The nanobody in this study covered a largely helical surface of a CsgD-family DNA-binding transcriptional regulator from Mycobacteriales. The surface combined small hydrophobic side chains, a stretch of polar and charged residues, and the protein's acidic C-terminal end.

Target, possibly one domain of the full protein: MIPPRPPNSPRDDDSPQGHLYRKPPLSAREVEVMIAWFASDSKTQAAKSVHISVGTINTHLTRIRQKYSSVGRPAPTKAALFARALQDGLTKLDDW

Starting nanobody: EVQLVESGGGLVQPGGSLRLSCVGSGRDLFSNNVGWYRQAPGQEPEFLARIIGKRITFYADSVKGRFTISRDLAKSTVYLQMDYLKPEDTAVYYCNALGIPGDGEAWGQGTQVTVSS

Co-folded model of the target and the binder:
């Protein structure tokens, strides 16, 4: 569950739609790994797409999920993580 | 069976442009995840760009801003537009398809790009 923004906080527009999501501190490489994972049927395919090992894919995905949990937005499944990426503007539905 | 054929290579002056094509035959799934690599003599292959689906793209930092990958789904063709070419871009350029099916991949035979005055 995404916690509500406290009523006395200044508005902080972290997205184009004016919705305020607490965004985890993902690196550009982590975003690439995540997108490649969404586009892949296997971790082997994802690894080849971004030129790292399967072990490194697993390490990145674990870190990404930990970062989302740290901001109160856990994403334990691929589908949940994809929803987070859409909410955060890291990818768009029309690109898929 | 899936086959890839690269074309569009040639000799070009520094600062010039070329557009490479990768034409696939076979099923549309083959063209879903297509990338470009290059290899100069005595060097390891270098990843350049990849397109997945309609518009999901990845670029190597070395070519970001100069190279653009795109596709024409109706023609089963993926393009690599190369601008501001430099002598260090001289190499054989290969296209590669992933997920055909599962963990399988296919490679083209390559097209030579030479950047020289």
């Amino acid at each position: 569950m995404i916690p509500p923004r406290p009523p006395n906080s200044p508005r902080d527009d972290d997205s184009p739609q004016g919705h305020l999501y607490r965004k985890p501190p993902l690196s550009a490489r982590e975003v690439e790994v995540m997108i490649a994972w969404f586009a892949s049927d296997s971790k082997t395919q994802a690894a080849k797409s971004v030129h790292i090992s399967v072990g490194t894919i697993n390490t990145h995905l674990t870190r990404i999920r930990q970062k989302y949990s740290s901001v109160g937005r856990p994403a334990p499944t691929k589908a949940a993580l994809f929803a987070r990426a859409l909410q955060d503007g890291l990818t768009k539905l029309d690109d898929w | 069976e899936v086959q890839l054929v690269e074309s569009g290579g040639g000799l070009v002056q520094p600062g010039g442009s070329l557009r490479l094509s990768c034409v696939g035959s076979g099923r549309d799934l083959f063209s879903n995840n297509v990338g470009w690599y290059r290899q100069a003599p005595g060097q390891e292959p270098e990843f350049l760009a990849r397109i997945i689906g309609k518009r999901i793209t990845f670029y190597a930092d070395s070519v970001k801003g100069r190279f653009t990958i795109s596709r024409d789904l109706a023609k089963s063709t993926v393009y690599l537009q190369m601008d501001y070419l430099k002598p260090e871009d001289t190499a054989v350029y290969y296209c590669n398809a992933l997920g055909i099916p599962g963990d399988g991949e296919a490679w083209g035979q390559g097209t030579q790009v030479t950047v020289s005055s």

Residues were numbered sequentially along each chain, without an antibody numbering scheme. At the outset, the binder's CDR2 lay across the target's E32, I35, A36 and A39 and reached D95 and W96. CDR3 met the target between S42 and K48, the CDR1 residue N33 hydrogen-bonded to the target's S49, and framework residues Y37 and F47 lay against the target's H51.

Nothing here was measured: every structure was modelled, and every effect on binding was a computed judgement of the modelled interface. All mutations were in the binder, and each trial was compared with its parent, the best design up to that point.

## Trial 1: L98Y

The CDR3 mutation L98Y decreased predicted affinity. The leucine had rested against the target's K48, and tyrosine kept that contact while adding Q45. However, the binder's D103 lost its hydrogen bonds to the target's S42 and K48, suggesting that the larger ring disturbed the loop. The starting design remained the parent.

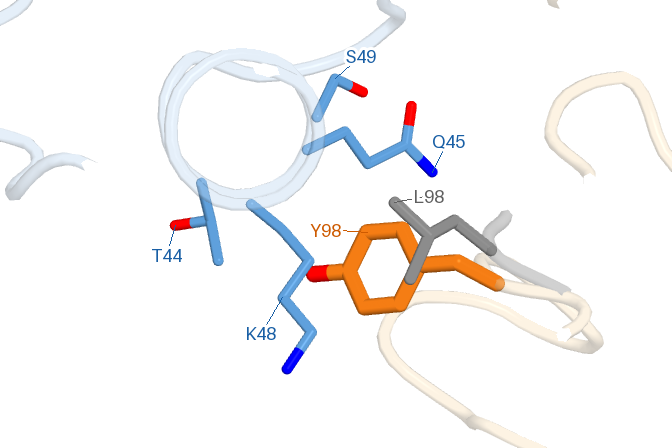
L98Y beside the target's T44, Q45, K48 and S49, with the old side chain gray, the new one orange and target residues blue. Only one of the repeated predictions is pictured each time, with dashes for its possible hydrogen bonds; only those that persist from model to model count as bonds in the text.

## Trial 2: R55Q, F58H, L98D

With R55Q and F58H in CDR2 and L98D in CDR3, the nanobody was much less likely to bind, by the model. No reliable complex emerged. In the parent, R55 formed a salt bridge with the target's D95, F58 covered E32, I35, A36 and V50, and L98 met K48. Losing a positive charge and nonpolar surface together may have been too costly, and the variant was dropped.

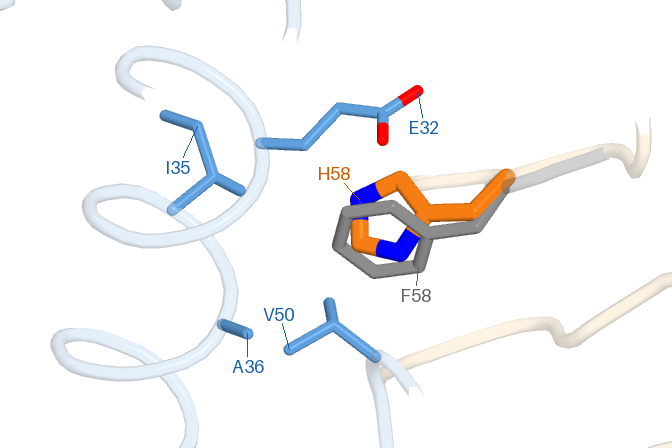
F58H, overlaid on the parent's pose, near the target's E32, I35, A36 and V50.

## Trial 3: R55H, G99S, D103T

R55H in CDR2, with G99S and D103T in CDR3, was predicted to impair binding. Histidine reduced the salt bridge with the target's D95 to a hydrogen bond. Threonine gave up the aspartate's contacts with the target's S42 and T44 and only grazed K48, while position 99 remained at the fringe of Q45. Either weakened site could explain the decline, and the parent was kept.

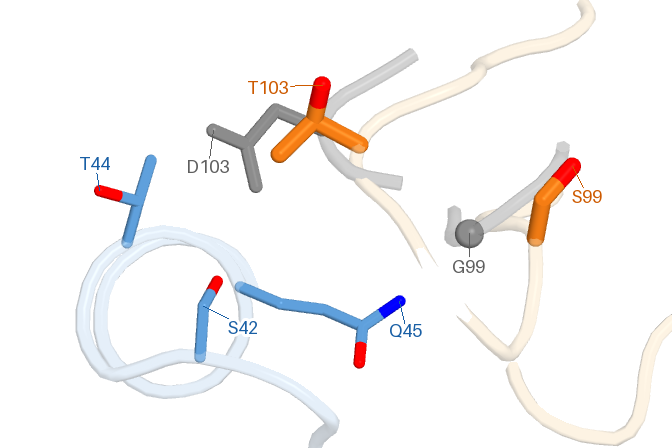
D103T and G99S with the target's S42, T44 and Q45.

## Trial 4: I52L

Predicted affinity was essentially unchanged by I52L in CDR2. Both isomers rested on the target's A39. The binder's K54 and R55 gained contacts with the target's D95, while F58 lost touch with A36. This conservative exchange was not adopted.

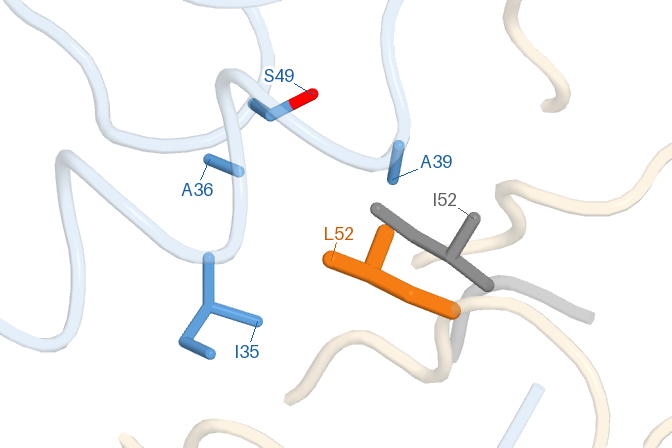
I52L among the target's I35, A36, A39 and S49.

## Trial 5: R55Y, G102S, E105K

Combining R55Y in CDR2 with G102S and E105K in CDR3 sharply decreased predicted affinity. The model could not place the variant with confidence. R55 and E105 had been paired with the target's D95 and K48, respectively, whereas G102 had only brushed Q45. Removing those ion pairs, and putting a lysine where it could repel K48, probably contributed. None of the mutations was retained.

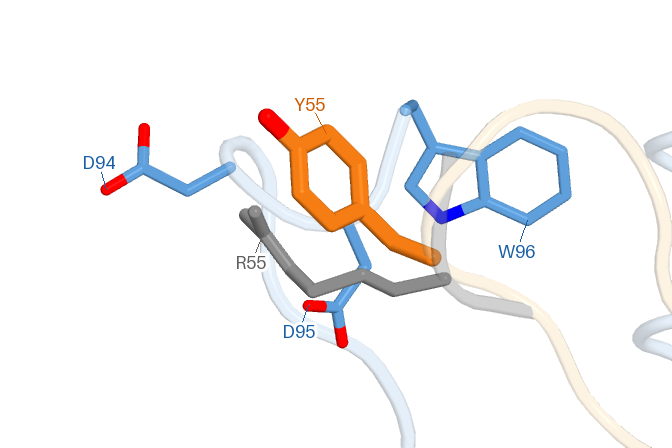
R55Y, overlaid on the parent's pose, beside the target's D94, D95 and W96.

## Trial 6: R55P, I56T, F58L

The CDR2 mutations R55P, I56T and F58L were predicted to impair binding severely. Proline could not form the salt bridge to the target's D95, and the pose shifted. Position 56 moved from the target's D95 and W96 to E32 and I35, and the smaller L58 reached only E32 and V50. The binder's D103 also lost contacts with the target's T44 and K48, so the disturbance extended into CDR3. The parent stood.

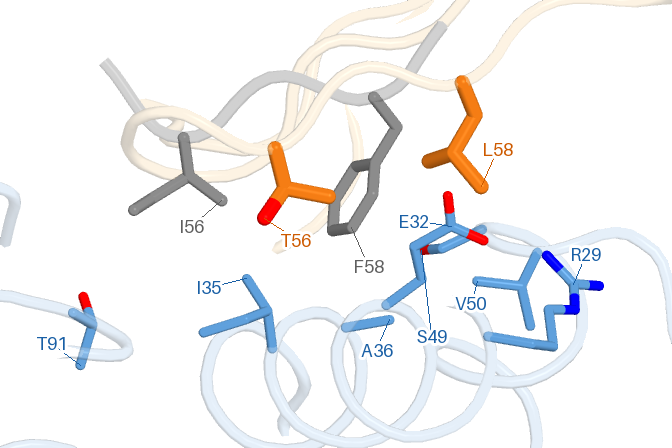
F58L and I56T near the target's E32, I35, A36, V50 and T91.

## Trial 7: I56R, E105W

I56R in CDR2 and E105W in CDR3 left the nanobody far less likely to bind, by the model. No dependable pose was found. Arginine replaced a compact hydrophobic side chain that had nestled against the target's D95 and W96, and tryptophan removed the charge paired with K48. Their effects could not be separated, and both were discarded.

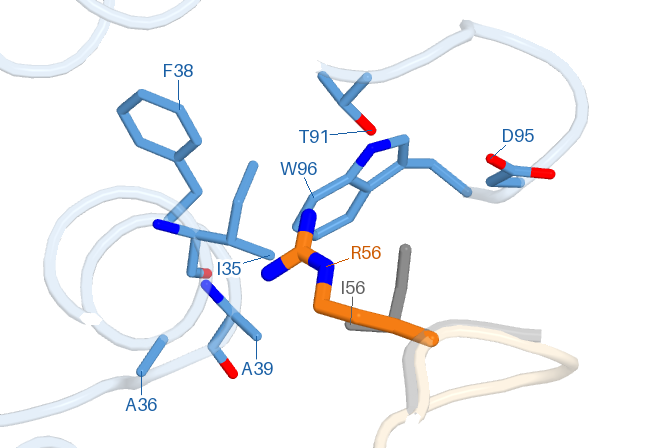
I56R, overlaid on the parent's pose, near the target's I35, A39, T91, D95 and W96.

## Trial 8: R55K, L98N, G102D

Predicted affinity fell steeply with R55K in CDR2 plus L98N and G102D in CDR3. The binder's placement became uncertain, leaving no contacts to interpret. Lysine preserved the charge that had faced the target's D95, though without arginine's broad hydrogen-bonding head. The other mutations put polar groups where the parent had approached the target's K48 and Q45, so lysine alone could not be blamed. The parent was unchanged.

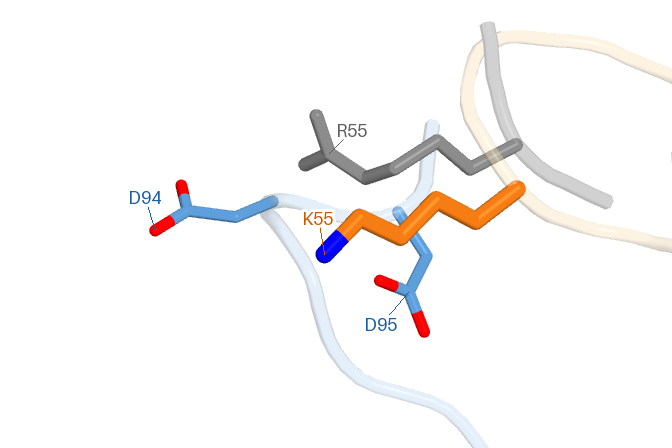
R55K with the target's D94 and D95.

## Trial 9: S31N, G53A

S31N in CDR1 and G53A in CDR2 increased predicted affinity. Neither original residue had made lasting contact with the target, and N31 made none either. The new methyl group of A53 met the target's W96, and the neighbouring K54 formed a backbone hydrogen bond with D95, although F58 lost A36 and V50. A closer fit at the target's C-terminus was a plausible cause, but alanine was not tested alone. This variant became the parent.

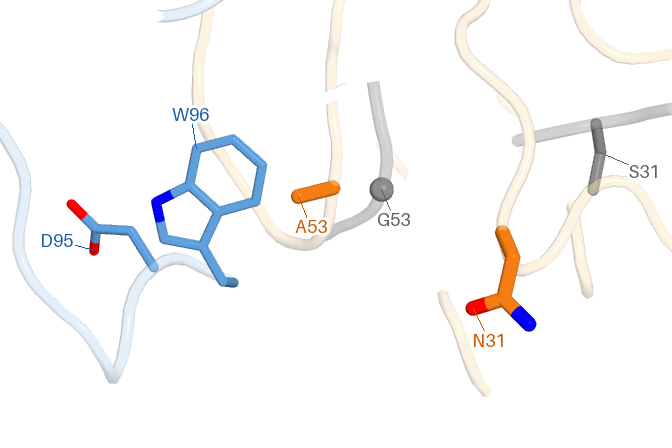
G53A and S31N, shown with the target's D95 and W96.

## Trial 10: R50K

R50K in CDR2 made the nanobody less likely to bind, by the model. Arginine had lain against the target's S49 and hydrogen-bonded to its backbone. Lysine kept the hydrogen bond and added a salt bridge to E32, but the packing was lost, as was the ion pair between the binder's E105 and the target's K48. The new bridge apparently did not repay those losses, so arginine stayed.

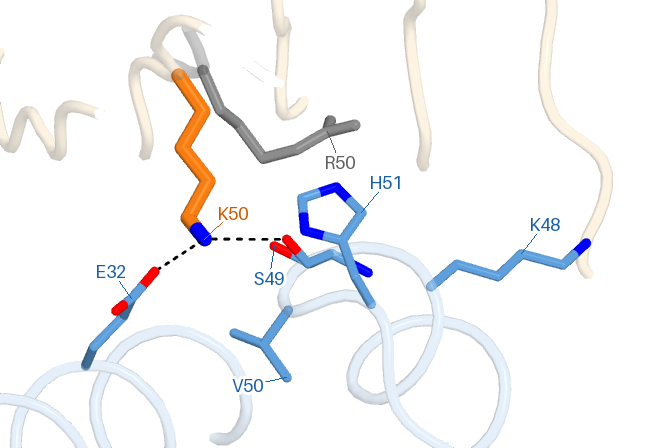
R50K among the target's E32, K48, S49, V50 and H51.

## Trial 11: R50Y, F58V

A large decrease in predicted affinity followed R50Y and F58V in CDR2. The model settled on no convincing arrangement. Tyrosine may have been unable to reproduce arginine's hold on the target's S49, and valine offered much less surface than phenylalanine to E32 and I35. The pair was rejected.

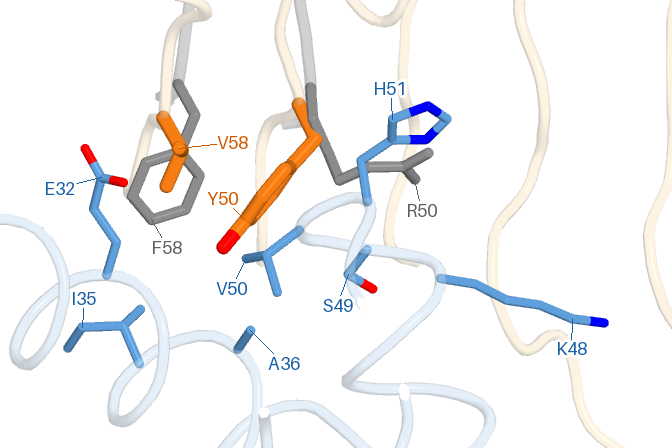
R50Y and F58V near the target's E32, I35, S49, V50 and H51.

## Trial 12: D103E

The CDR3 mutation D103E was predicted to impair binding. Aspartate had hydrogen-bonded to the target's S42, lain against T44 and bonded through its backbone to K48. Glutamate made no persistent contact at all. Since the charge was the same, the extra methylene probably spoiled a short-range fit. Aspartate was retained.

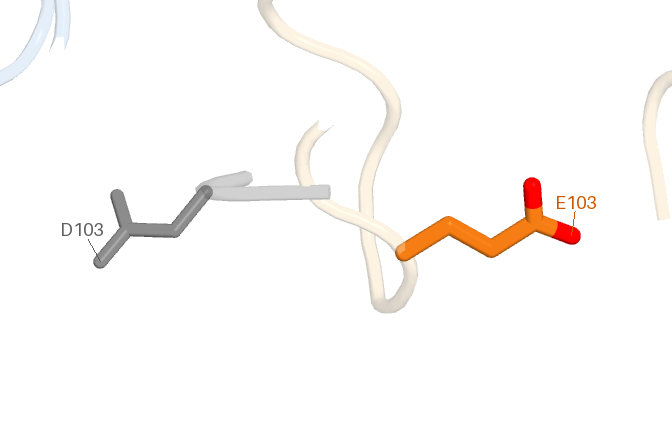
D103E, with the parent overlaid on the new pose and no target residue close enough to draw.

## Trial 13: N33P, D103N

N33P in CDR1 together with D103N in CDR3 greatly decreased predicted affinity. Proline lost the hydrogen bond to the target's S49, and N103 merely skimmed S42. The binder's Y37 also parted from the target's H51. Although F58 regained A36 and V50, this apparently could not offset the polar losses, and the parent was kept.

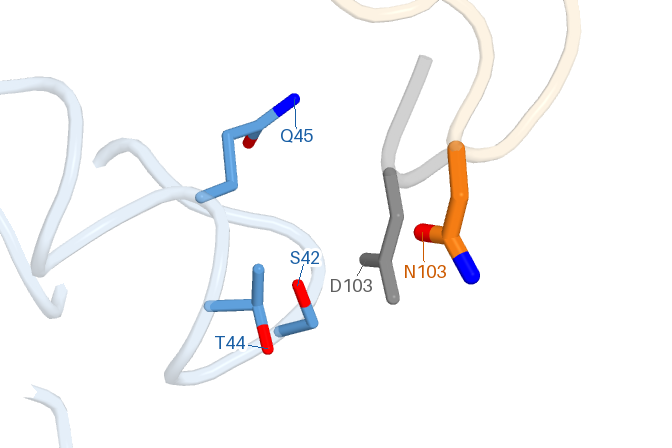
D103N beside the target's S42, T44 and Q45.

## Trial 14: N33L, I56Y, L98T

By the model, N33L, I56Y and L98T, spread across the three CDRs, made binding much less likely. Y56 kept the isoleucine's contacts and added hydrogen bonds to the target's T91 and D95. However, L33 traded the hydrogen bond to S49 for contact with A39 and Q45, and T98 largely withdrew from Q45, K48 and S49. The binder's R55 also approached the target's like-charged K92. Local gains seemed outweighed by losses elsewhere, and the variant was set aside.

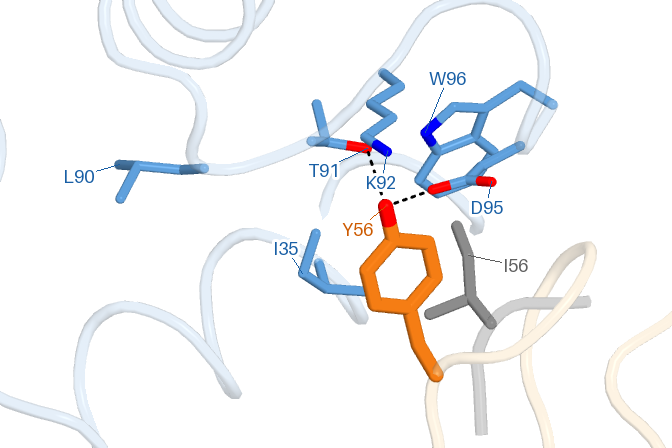
I56Y near the target's I35, T91, K92, D95 and W96.

## Trial 15: I52Y

I52Y in CDR2 was predicted to improve binding. In this parent, isoleucine touched the target's W96, whereas tyrosine spanned both A39 and W96. Backbone hydrogen bonds also appeared from the binder's R55 to the target's D95 and from G102 to Q45, though I56 lost contact with I35. Alanine's small side chain probably left room that a ring could fill better than isoleucine or leucine. The variant became the new parent.

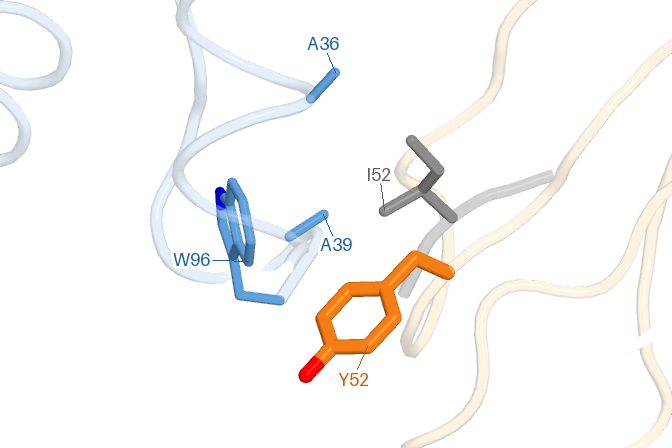
I52Y with the target's A36, A39 and W96.

## Trial 16: Y52I, G102T, E105D

Predicted affinity decreased when the reversion Y52I was combined with G102T and E105D in CDR3. Isoleucine made only glancing contact with the target's I35, A36 and A39, consistent with the previous trial. T102 lost glycine's backbone hydrogen bond to the target's Q45, and D105, perhaps too short, formed no salt bridge with K48. None was carried forward.

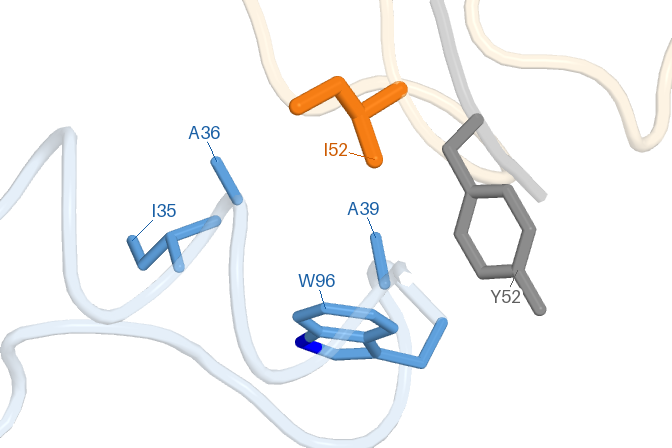
Y52I near the target's I35, A36, A39 and W96.

## Trial 17: R55N

R55N in CDR2 was predicted to impair binding strongly. By this stage, arginine formed salt bridges with the target's D94 and D95, and the short, neutral asparagine scarcely reached D95. The binder's K54 also lost its bridge to D94, and Y52 left W96. This single mutation suggested that arginine anchored the loop to the acidic C-terminus, and R55 was kept.

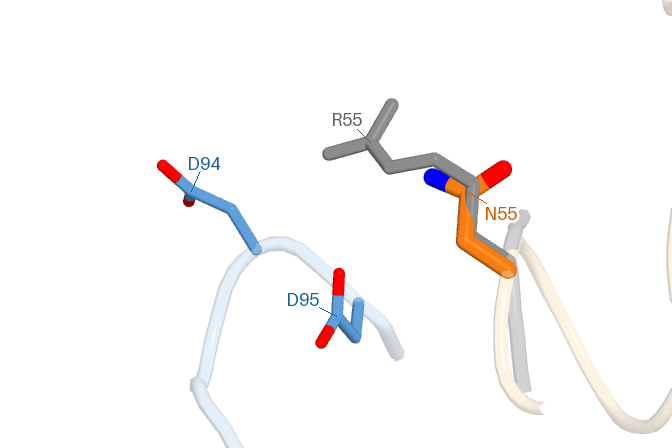
R55N beside the target's D94 and D95.

## Trial 18: F30S, N32Y, P101R

F30S and N32Y in CDR1, with P101R in CDR3, made the nanobody more likely to bind, by the model. Proline had made no sustained contact, whereas R101 lay along the target's D41 and formed a salt bridge with it. Neither S30 nor Y32 engaged the target, but the binder's N33 gained a hydrogen bond to the backbone of A39, and Y52 shifted from W96 to I35 and A36. The new ion pair was an attractive explanation, though it was never isolated. All three mutations were kept.

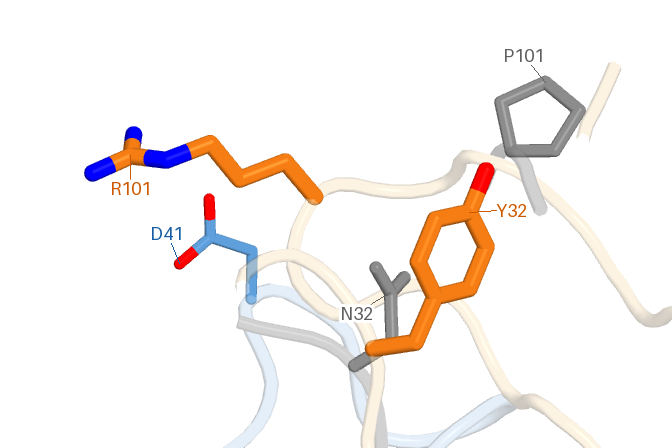
P101R and N32Y with the target's D41, the parent overlaid on the new pose.

## The resulting design

The variant from trial 18 was the best overall, carrying F30S, S31N, N32Y, I52Y, G53A and P101R. Its predicted affinity was far above that of the starting nanobody, and its interface was modelled with confidence.

Final nanobody: EVQLVESGGGLVQPGGSLRLSCVGSGRDLSNYNVGWYRQAPGQEPEFLARIYAKRITFYADSVKGRFTISRDLAKSTVYLQMDYLKPEDTAVYYCNALGIRGDGEAWGQGTQVTVSS

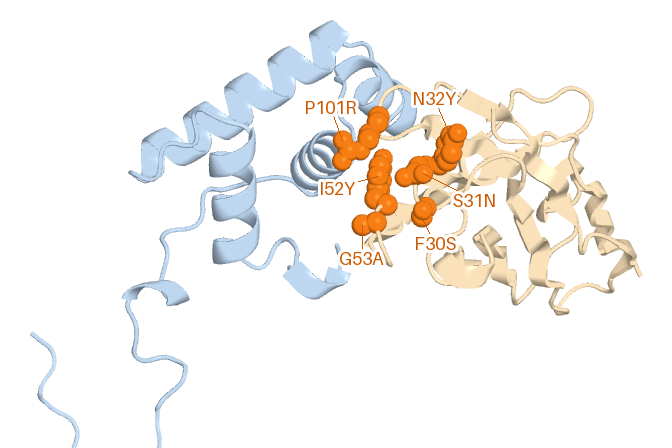
The final complex, with the target pale blue, the binder pale orange and side chains that differ from the start as orange spheres.

The predictions favored a binder that complemented the target's charges. Arginine at binder position 55, facing D94 and D95, had the clearest support. R101 opposite the target's D41 and E105 opposite K48 fitted the same pattern, although neither was tested alone.

On the target's I35, A36 and A39, the predictions favored an aromatic ring at binder position 52, with F58 alongside and the compact A53 and I56 against W96. Around the target's K48 and S49, arginine was preferred to lysine at binder position 50, and leucine to tyrosine at 98. The binder's N33 supplied a hydrogen bond, while Y37 and F47 covered the target's H51.

The changes to avoid were removing the charge at binder position 55, lengthening D103 (although its contacts did not persist in the final model) and, on evidence from combined mutations only, shrinking F58 or replacing N33 or E105. Keeping a charge or adding a local contact did not ensure better predicted binding when other contacts were lost.